Antibody recognition of an archaeal IclR-type helix-turn-helix domain

The binder covers a largely helical surface of an archaeal HTH IclR-type domain-containing protein, where glutamates and arginines lie beside small patches of leucine and alanine. Neighboring loops and the C-terminal tail form the rim of the site.

Target sequence: MLAIGGSGKDGYLDEIEERILRSLAAKPSSSISEIARELTVNRSTASKYLHVLRAKKRVHFRQIGPVKLWSLEEA

Starting antibody Fv: VH: EVQLLESGGGLEQPGGSLRLSCVVSGFTNNSYYANWVRQAPGKGLEWVAIIYSSGGKTYHADSVKGRFTISRDDSKNTLFLQMNNLRAEDTAVYYCTTLVYSASLGLYHFWGQGTLVTVSS VL: DIVMTQSPLSLPVSPGEPASISCRSTQSLLNGSNNYLDWYLQKPGQSPQLLIYLASNRASGVPDRFSGSGSGTYFTLKISRVEAEDFGVYYCVQMNFYPYTFGQGTKLEIK

Here is the predicted structure of the unmutated complex.
Amino acid sequence: MLAIGGSGKDGYLDEIEERILRSLAAKPSSSISEIARELTVNRSTASKYLHVLRAKKRVHFRQIGPVKLWSLEEA
Amino acid sequence: EVQLLESGGGLEQPGGSLRLSCVVSGFTNNSYYANWVRQAPGKGLEWVAIIYSSGGKTYHADSVKGRFTISRDDSKNTLFLQMNNLRAEDTAVYYCTTLVYSASLGLYHFWGQGTLVTVSS
Amino acid sequence: DIVMTQSPLSLPVSPGEPASISCRSTQSLLNGSNNYLDWYLQKPGQSPQLLIYLASNRASGVPDRFSGSGSGTYFTLKISRVEAEDFGVYYCVQMNFYPYTFGQGTKLEIK
Repeated sequence: MLAIGGSGKDGYLDEIEERILRSLAAKPSSSISEIARELTVNRSTASKYLHVLRAKKRVHFRQIGPVKLWSLEEA
Repeated sequence: EVQLLESGGGLEQPGGSLRLSCVVSGFTNNSYYANWVRQAPGKGLEWVAIIYSSGGKTYHADSVKGRFTISRDDSKNTLFLQMNNLRAEDTAVYYCTTLVYSASLGLYHFWGQGTLVTVSS
Repeated sequence: DIVMTQSPLSLPVSPGEPASISCRSTQSLLNGSNNYLDWYLQKPGQSPQLLIYLASNRASGVPDRFSGSGSGTYFTLKISRVEAEDFGVYYCVQMNFYPYTFGQGTKLEIK
């Protein structure tokens, strides 16, 4: 089903981190749901990699009510 | 600022080996994705290999699989391409490239100046 | 492997005139809501430089006379008014499937 970040022969990129960064480069901010939909991954996968990227200081979020809005950090 | 400097190119015989290096500077962290891309004289661009920052996943083009190995040493901010069993068709300028994503830059692709590998009998 | 086909392969243009380059892929590059298609320019004697990513987004520092469009299997790069520094070879590249594959290149040359 999901080819992004997976192994095998689906023909999609395996590195969800890179796809998240590329998507955020094109948009000022995104929710987890928007990122999941845009990359065709489930929310838990998107959340996992967003938090990996946050730990690497590549992204941050702002909490607006129940929603986290994720954005790129400065390099 | 980000800079990439390739080295290790030169003249080699078929069946020989070379190791290319690419020193990466100007990052405040080492979370980036790196590739080797080559260009045969007078020809177009050909992707060779990619290495991901975390976990060290690698992918290689079929034309070099089993002969070339991409790797990195994060303690030296250096990307490598080990080239074994060289063939004449490996003759090319080899570029290292990295992708940078940031709020101010958006997406930017940094390329080195290239290093020439010549394989001839 | 995904084959990327550019047209034309050579494009003579006078400075100040518009230019248009097309790129077709043998499979759709649309994944989710993104098209994983980038455009590069290689000026004579230089390394390639990124112009457009995700089909339509200009990279930092790229003038607004460059625009990208298209979706799925057909993509276009347009230059509204060619400048002297725009001459060189333009490549499209798909980055949705391994191995990444480039088009053959389009040489934009002075008429």

Every structure and outcome here comes from computation, with no binding measured experimentally. Antibody residues carry H: or L: for the heavy or light chain, and target residues have no prefix. Numbering is sequential along each chain.

In the starting model, CDR-H3 reaches from the helix bearing E18, L21 and R22 to the tail. CDR-H1 and CDR-H2 meet D14, E15, E18 and R58, while the light chain surrounds R19 and R22. Each trial is compared with the current lead, initially this design.

1. H:Y101→W, in CDR-H3, gives a far poorer predicted binder. The tyrosine hydrogen-bonds to E18 and nestles among E18, L21, R22 and L72. With tryptophan, the complex cannot be modelled reliably. The larger ring, which lacks the hydroxyl, may not fit this niche.

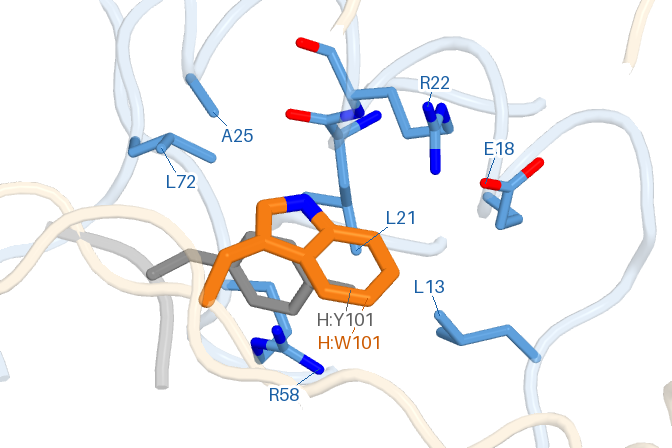
H:Y101→W near E18, L21, R22 and L72, with the old side chain gray, the new one orange and target residues blue. Dashes in these pictures mark polar contacts in a single prediction; the text follows the consensus of the predictions, so the two can differ.

2. L:Y98→H, in CDR-L3, ranks better and is carried forward. Tyrosine rests against L13, whereas histidine hydrogen-bonds to E15. The binder shifts, gaining backbone hydrogen bonds from L:G32 to T40 and L:M95 to R19 while giving up some CDR-H1 packing. A compact hydrogen-bond donor seems to suit this acidic spot, though the rearrangement may also contribute.

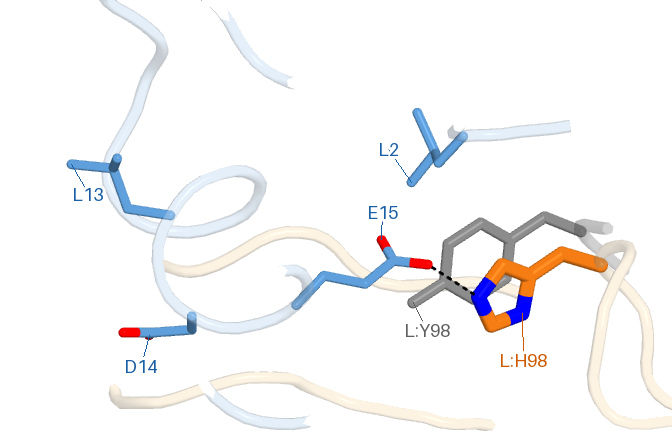
L:Y98→H beside L13, D14 and E15.

3. L:G32→D, in CDR-L1, ranks far lower. The glycine backbone hydrogen-bonds to T40, and the variant has no dependable placement on the target. Aspartate may restrict the loop's shape or repel nearby E38.

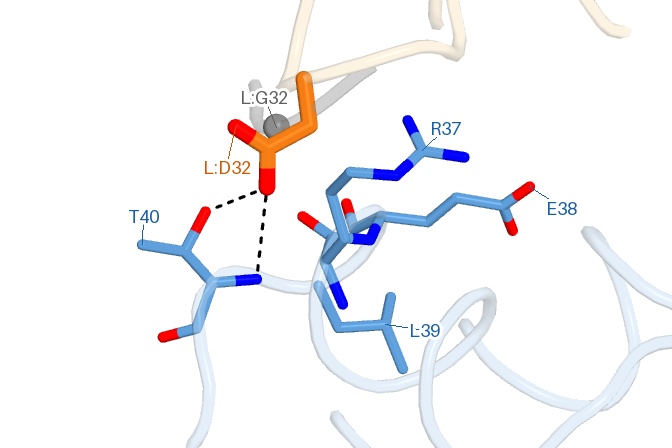
L:G32→D with R37, E38, L39 and T40.

4. L:N31→G, in CDR-L1, is computed to be favorable and joins the current lead. Asparagine only grazes R19, E38 and T40, and glycine just brushes E38. As the binder resettles, H:Y52 gains packing on E18, while the L:G32 bond to T40 and some other contacts disappear. Removing a little-used side chain may let the loop relax, but the contacts offer no clear explanation.

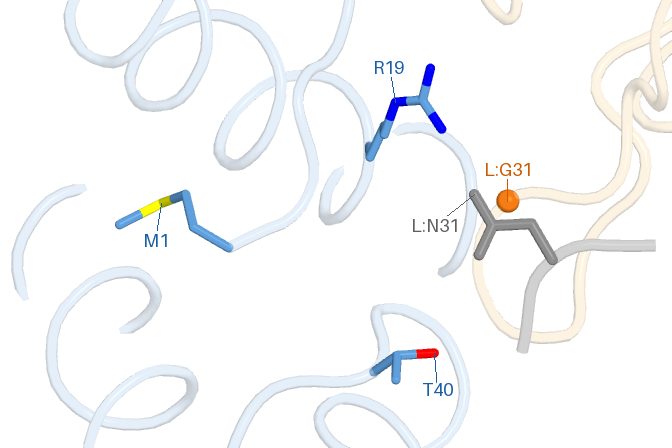
L:N31→G near R19 and T40.

5. L:H98→G ranks worse. The hydrogen bond to E15 disappears, and glycine makes no lasting contact in its place. Histidine thus outranks both a larger and a smaller residue, suggesting that its polar interaction matters more than simply clearing space.

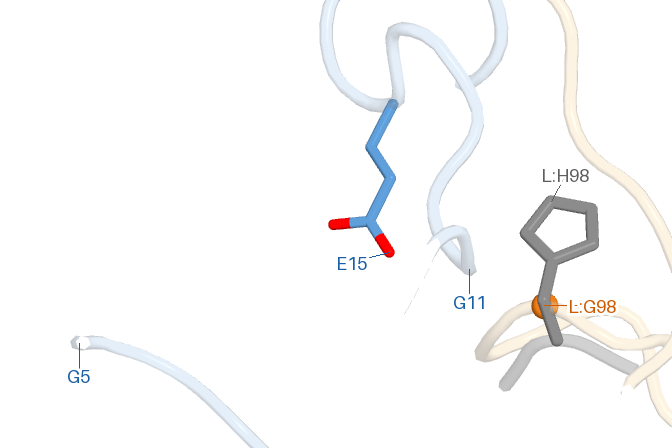
L:H98→G with G5, G11 and E15.

6. H:S102→D, in CDR-H3, is computed to be strongly unfavorable. Serine lies against E74 and A75 in the tail, and the variant yields no trustworthy complex. Repulsion between the new carboxylate and the acidic tail is a plausible cause.

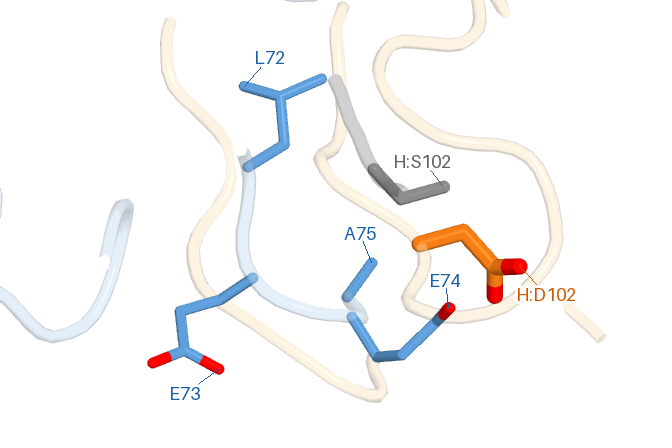
H:S102→D near E73, E74 and A75, with the variant overlaid on the earlier pose.

7. H:T28→D, in CDR-H1, ranks lower. Threonine has only a glancing contact with A75, and aspartate finds no steady partner. The backbones of H:S31 and H:Y101 gain hydrogen bonds to R58, so the contacts do not readily explain the decline. Negative charge near the tail may again be unwelcome.

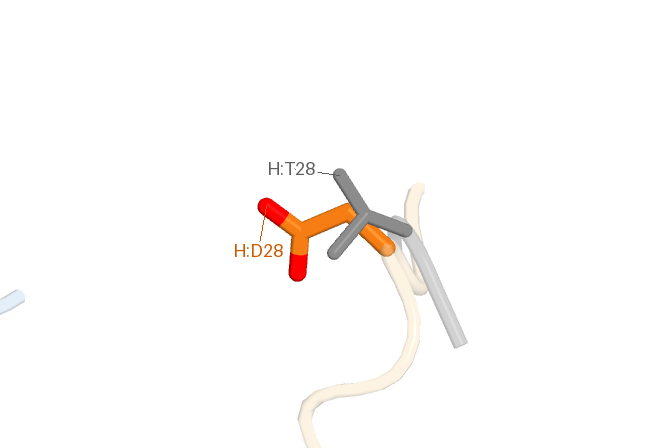
H:T28→D, with the old binder overlaid on the new pose and no target residue close enough to draw.

8. L:L54→P, in CDR-L2, makes a poorer predicted binder. Leucine lies against R22, while proline meets A26 instead. The binder moves, and L:Y53 and L:N57 lose their own contacts with A26. Proline probably covers the arginine less well and may distort the loop.

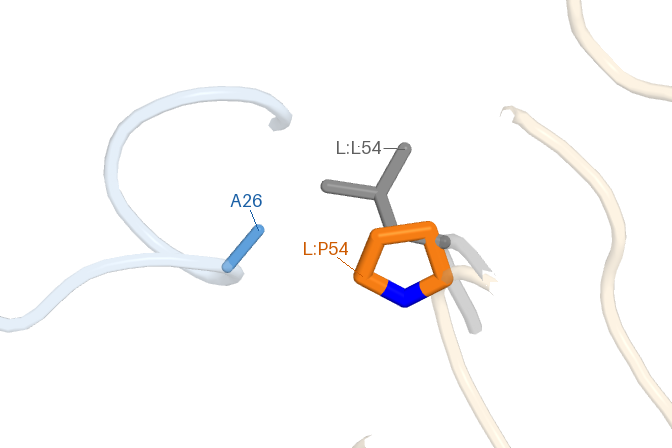
L:L54→P beside A26, with the old binder overlaid on the new pose.

9. L:Y36→L, in CDR-L1, ranks worse. Tyrosine spans R19 and R22, but leucine reaches only R19. Flat aromatic rings pair well with arginine side chains, and a shorter, branched group appears unable to serve both.

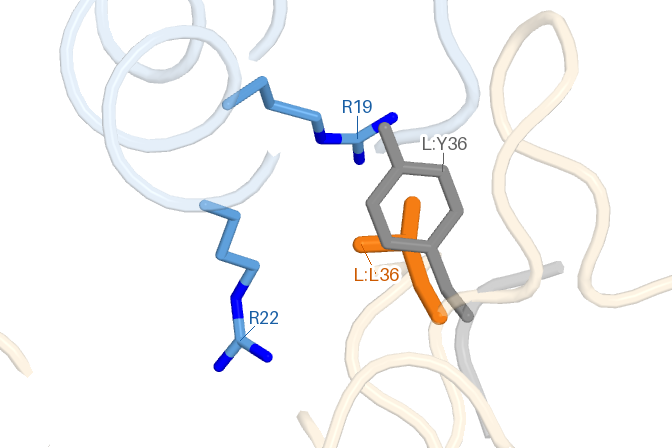
L:Y36→L with R19 and R22.

10. H:Y101→R ranks far worse. In the current lead, tyrosine hydrogen-bonds to both E18 and R22 while packing against the helix. In the shifted complex, arginine turns toward L72, A75 and the E73 backbone. Although its charge could complement E18, it leaves the helix, and contacts with the tail seem a poor substitute.

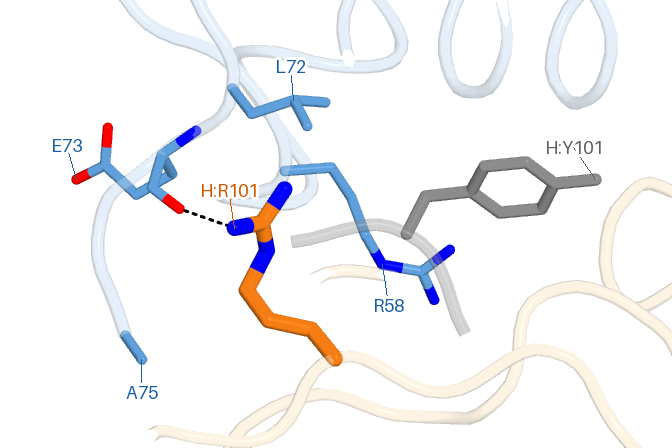
H:Y101→R near L72, E73 and A75, with the old binder overlaid on the new pose.

11. H:V100→R, in CDR-H3, is computed to be unfavorable. Either residue merely skims A75, so the contacts leave the result unexplained. Valine may help support the loop's shape.

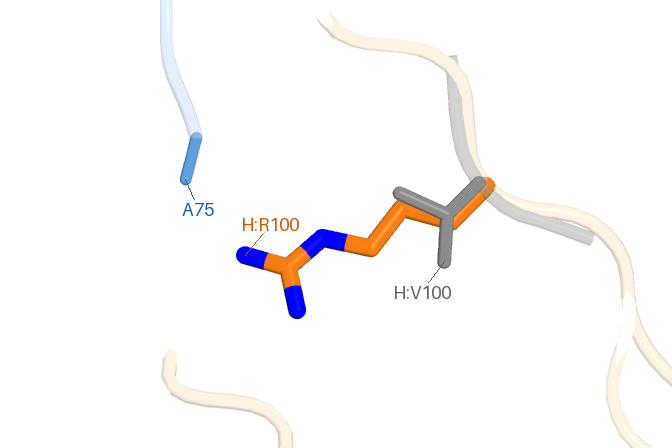
H:V100→R beside A75.

12. H:K57→Q, in CDR-H2, ranks lower. Lysine lies against G11 and D14, and its backbone hydrogen-bonds to D14. Glutamine stays on G11 and bonds to that residue's backbone, but lets go of D14. New contacts elsewhere do not make up the difference, which suggests a preference for positive charge beside this aspartate.

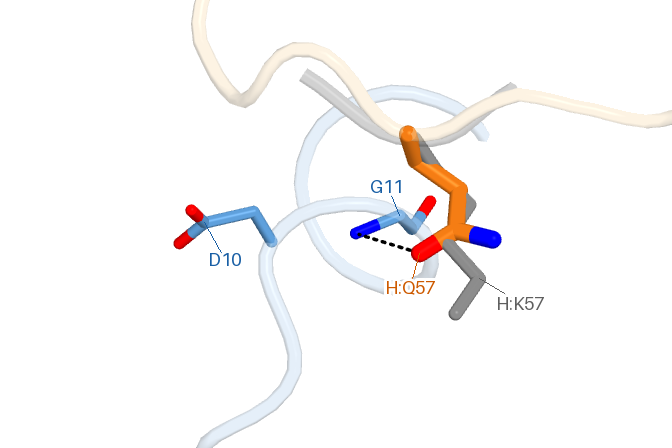
H:K57→Q near D10 and G11, with the old binder overlaid on the new pose.

13. H:Y101→I is a far poorer predicted binder. Isoleucine keeps the packing on L21, R22 and L72, and its backbone bonds to R58 as the binder shifts. However, contact with E18 and the hydrogen bond to R22 are gone. Together with tryptophan and arginine, this suggests that the site needs both tyrosine's shape and its hydroxyl.

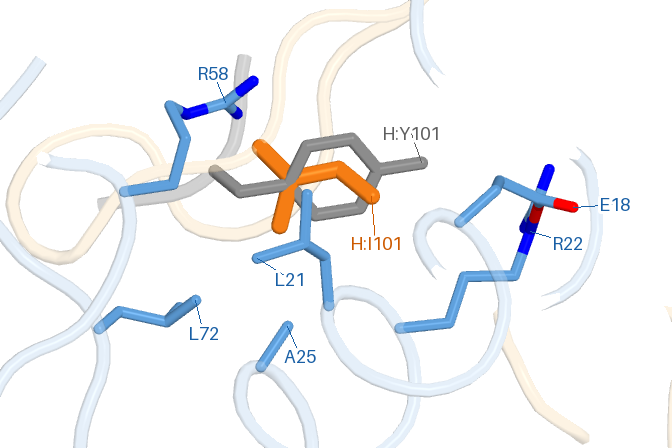
H:Y101→I among E18, L21, R22, R58 and L72.

14. L:Y36→R is computed to be unfavorable. Arginine still touches R19 but loses R22, and it brings like charges together. The binder shifts and L:N96 loses a hydrogen bond to R19, consistent with repulsion disturbing this basic patch.

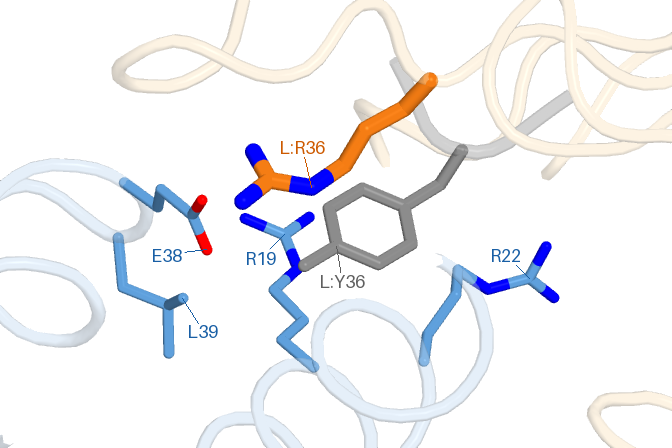
L:Y36→R with R19, R22, E38 and L39.

15. L:D38→I, in CDR-L1, ranks far lower. Aspartate forms a salt bridge with R22, whereas isoleucine has no persistent target contact. R22 gains a hydrogen bond to the L:M95 backbone, but a neutral partner apparently cannot replace the countercharge.

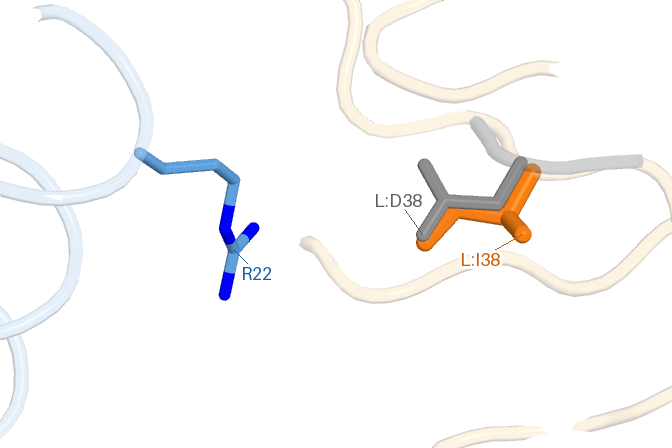
L:D38→I beside R22.

16. H:Y33→K, in CDR-H1, is a better predicted binder and becomes the current lead. Tyrosine lies against E18 and L21. Lysine gives up L21 but keeps the packing on E18 and adds a salt bridge to it. The binder shifts and H:Y52 loses its E18 contact, so charge pairing appears to outweigh the lost aromatic packing.

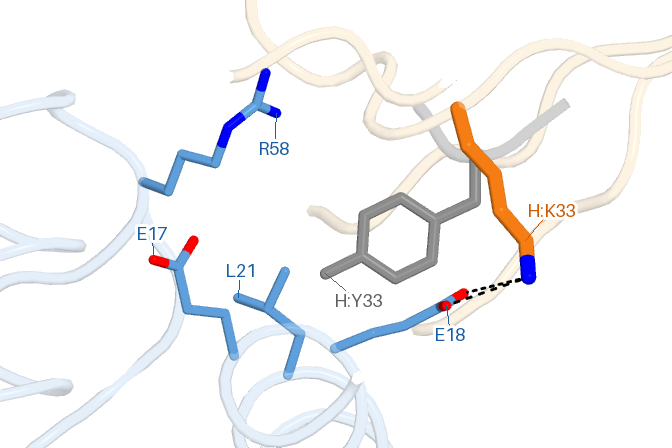
H:Y33→K with E17, E18, L21 and R58.

17. L:Y36→W ranks worse. Tryptophan contacts R19 and R22 just as tyrosine does, so no lost partner accounts for the drop. Since leucine and arginine also fall short, the size and geometry of tyrosine's ring may matter.

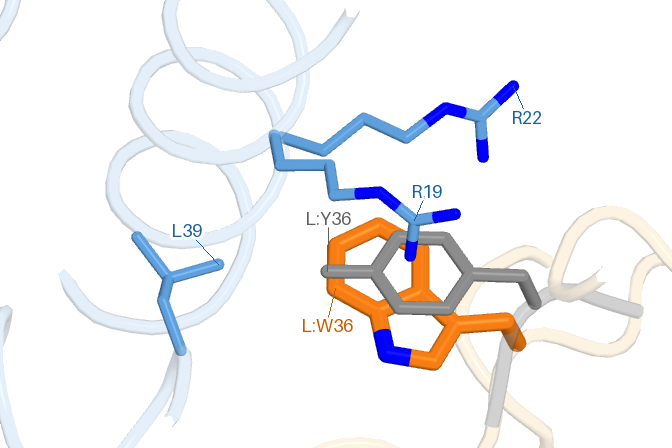
L:Y36→W near R19, R22 and L39.

The best design overall carries L:Y98→H, L:N31→G and H:Y33→K. It ranks far higher than the starting antibody, and its interface is predicted with confidence.

Final sequences: VH: EVQLLESGGGLEQPGGSLRLSCVVSGFTNNSYKANWVRQAPGKGLEWVAIIYSSGGKTYHADSVKGRFTISRDDSKNTLFLQMNNLRAEDTAVYYCTTLVYSASLGLYHFWGQGTLVTVSS VL: DIVMTQSPLSLPVSPGEPASISCRSTQSLLGGSNNYLDWYLQKPGQSPQLLIYLASNRASGVPDRFSGSGSGTYFTLKISRVEAEDFGVYYCVQMNFHPYTFGQGTKLEIK

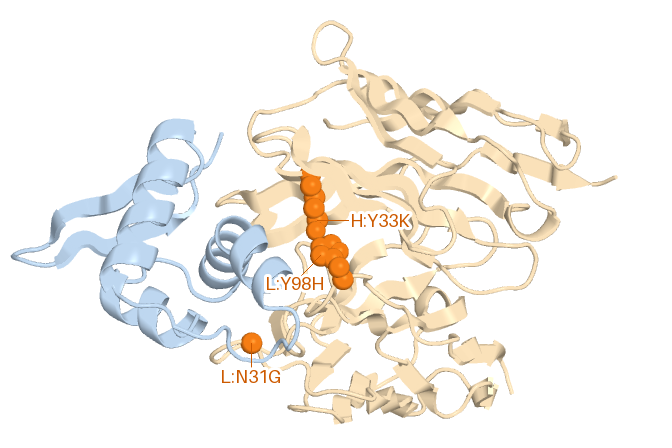
The whole final complex, with the target pale blue, the binder pale orange and the side chains that differ from the start as orange spheres.

The predictions favor a binder centered on E18 and R22. H:Y101 supplies a ring that packs on the helix and a hydroxyl suited to both charged residues, while L:D38 supplies the negative partner for R22. Around this core, the models prefer tyrosine at L:36, spanning R19 and R22, and leucine at L:54, against R22.

Along the acidic side of the helix, the predictions favor positive charges and hydrogen-bond donors. In the final model, H:K33 and H:K57 form salt bridges with E18 and D14 respectively, and L:H98 hydrogen-bonds to E15. Glycine is preferred at L:31 and L:32, probably for the shape it allows CDR-L1.

The changes to avoid, by these predictions, are replacing the central tyrosine, removing the countercharge to R22, and putting proline at L:54. Like charges also fare poorly, whether aspartate by the acidic tail or arginine beside R19. Added positive charge is favored here only where it finds an acidic partner, as H:K33 does with E18.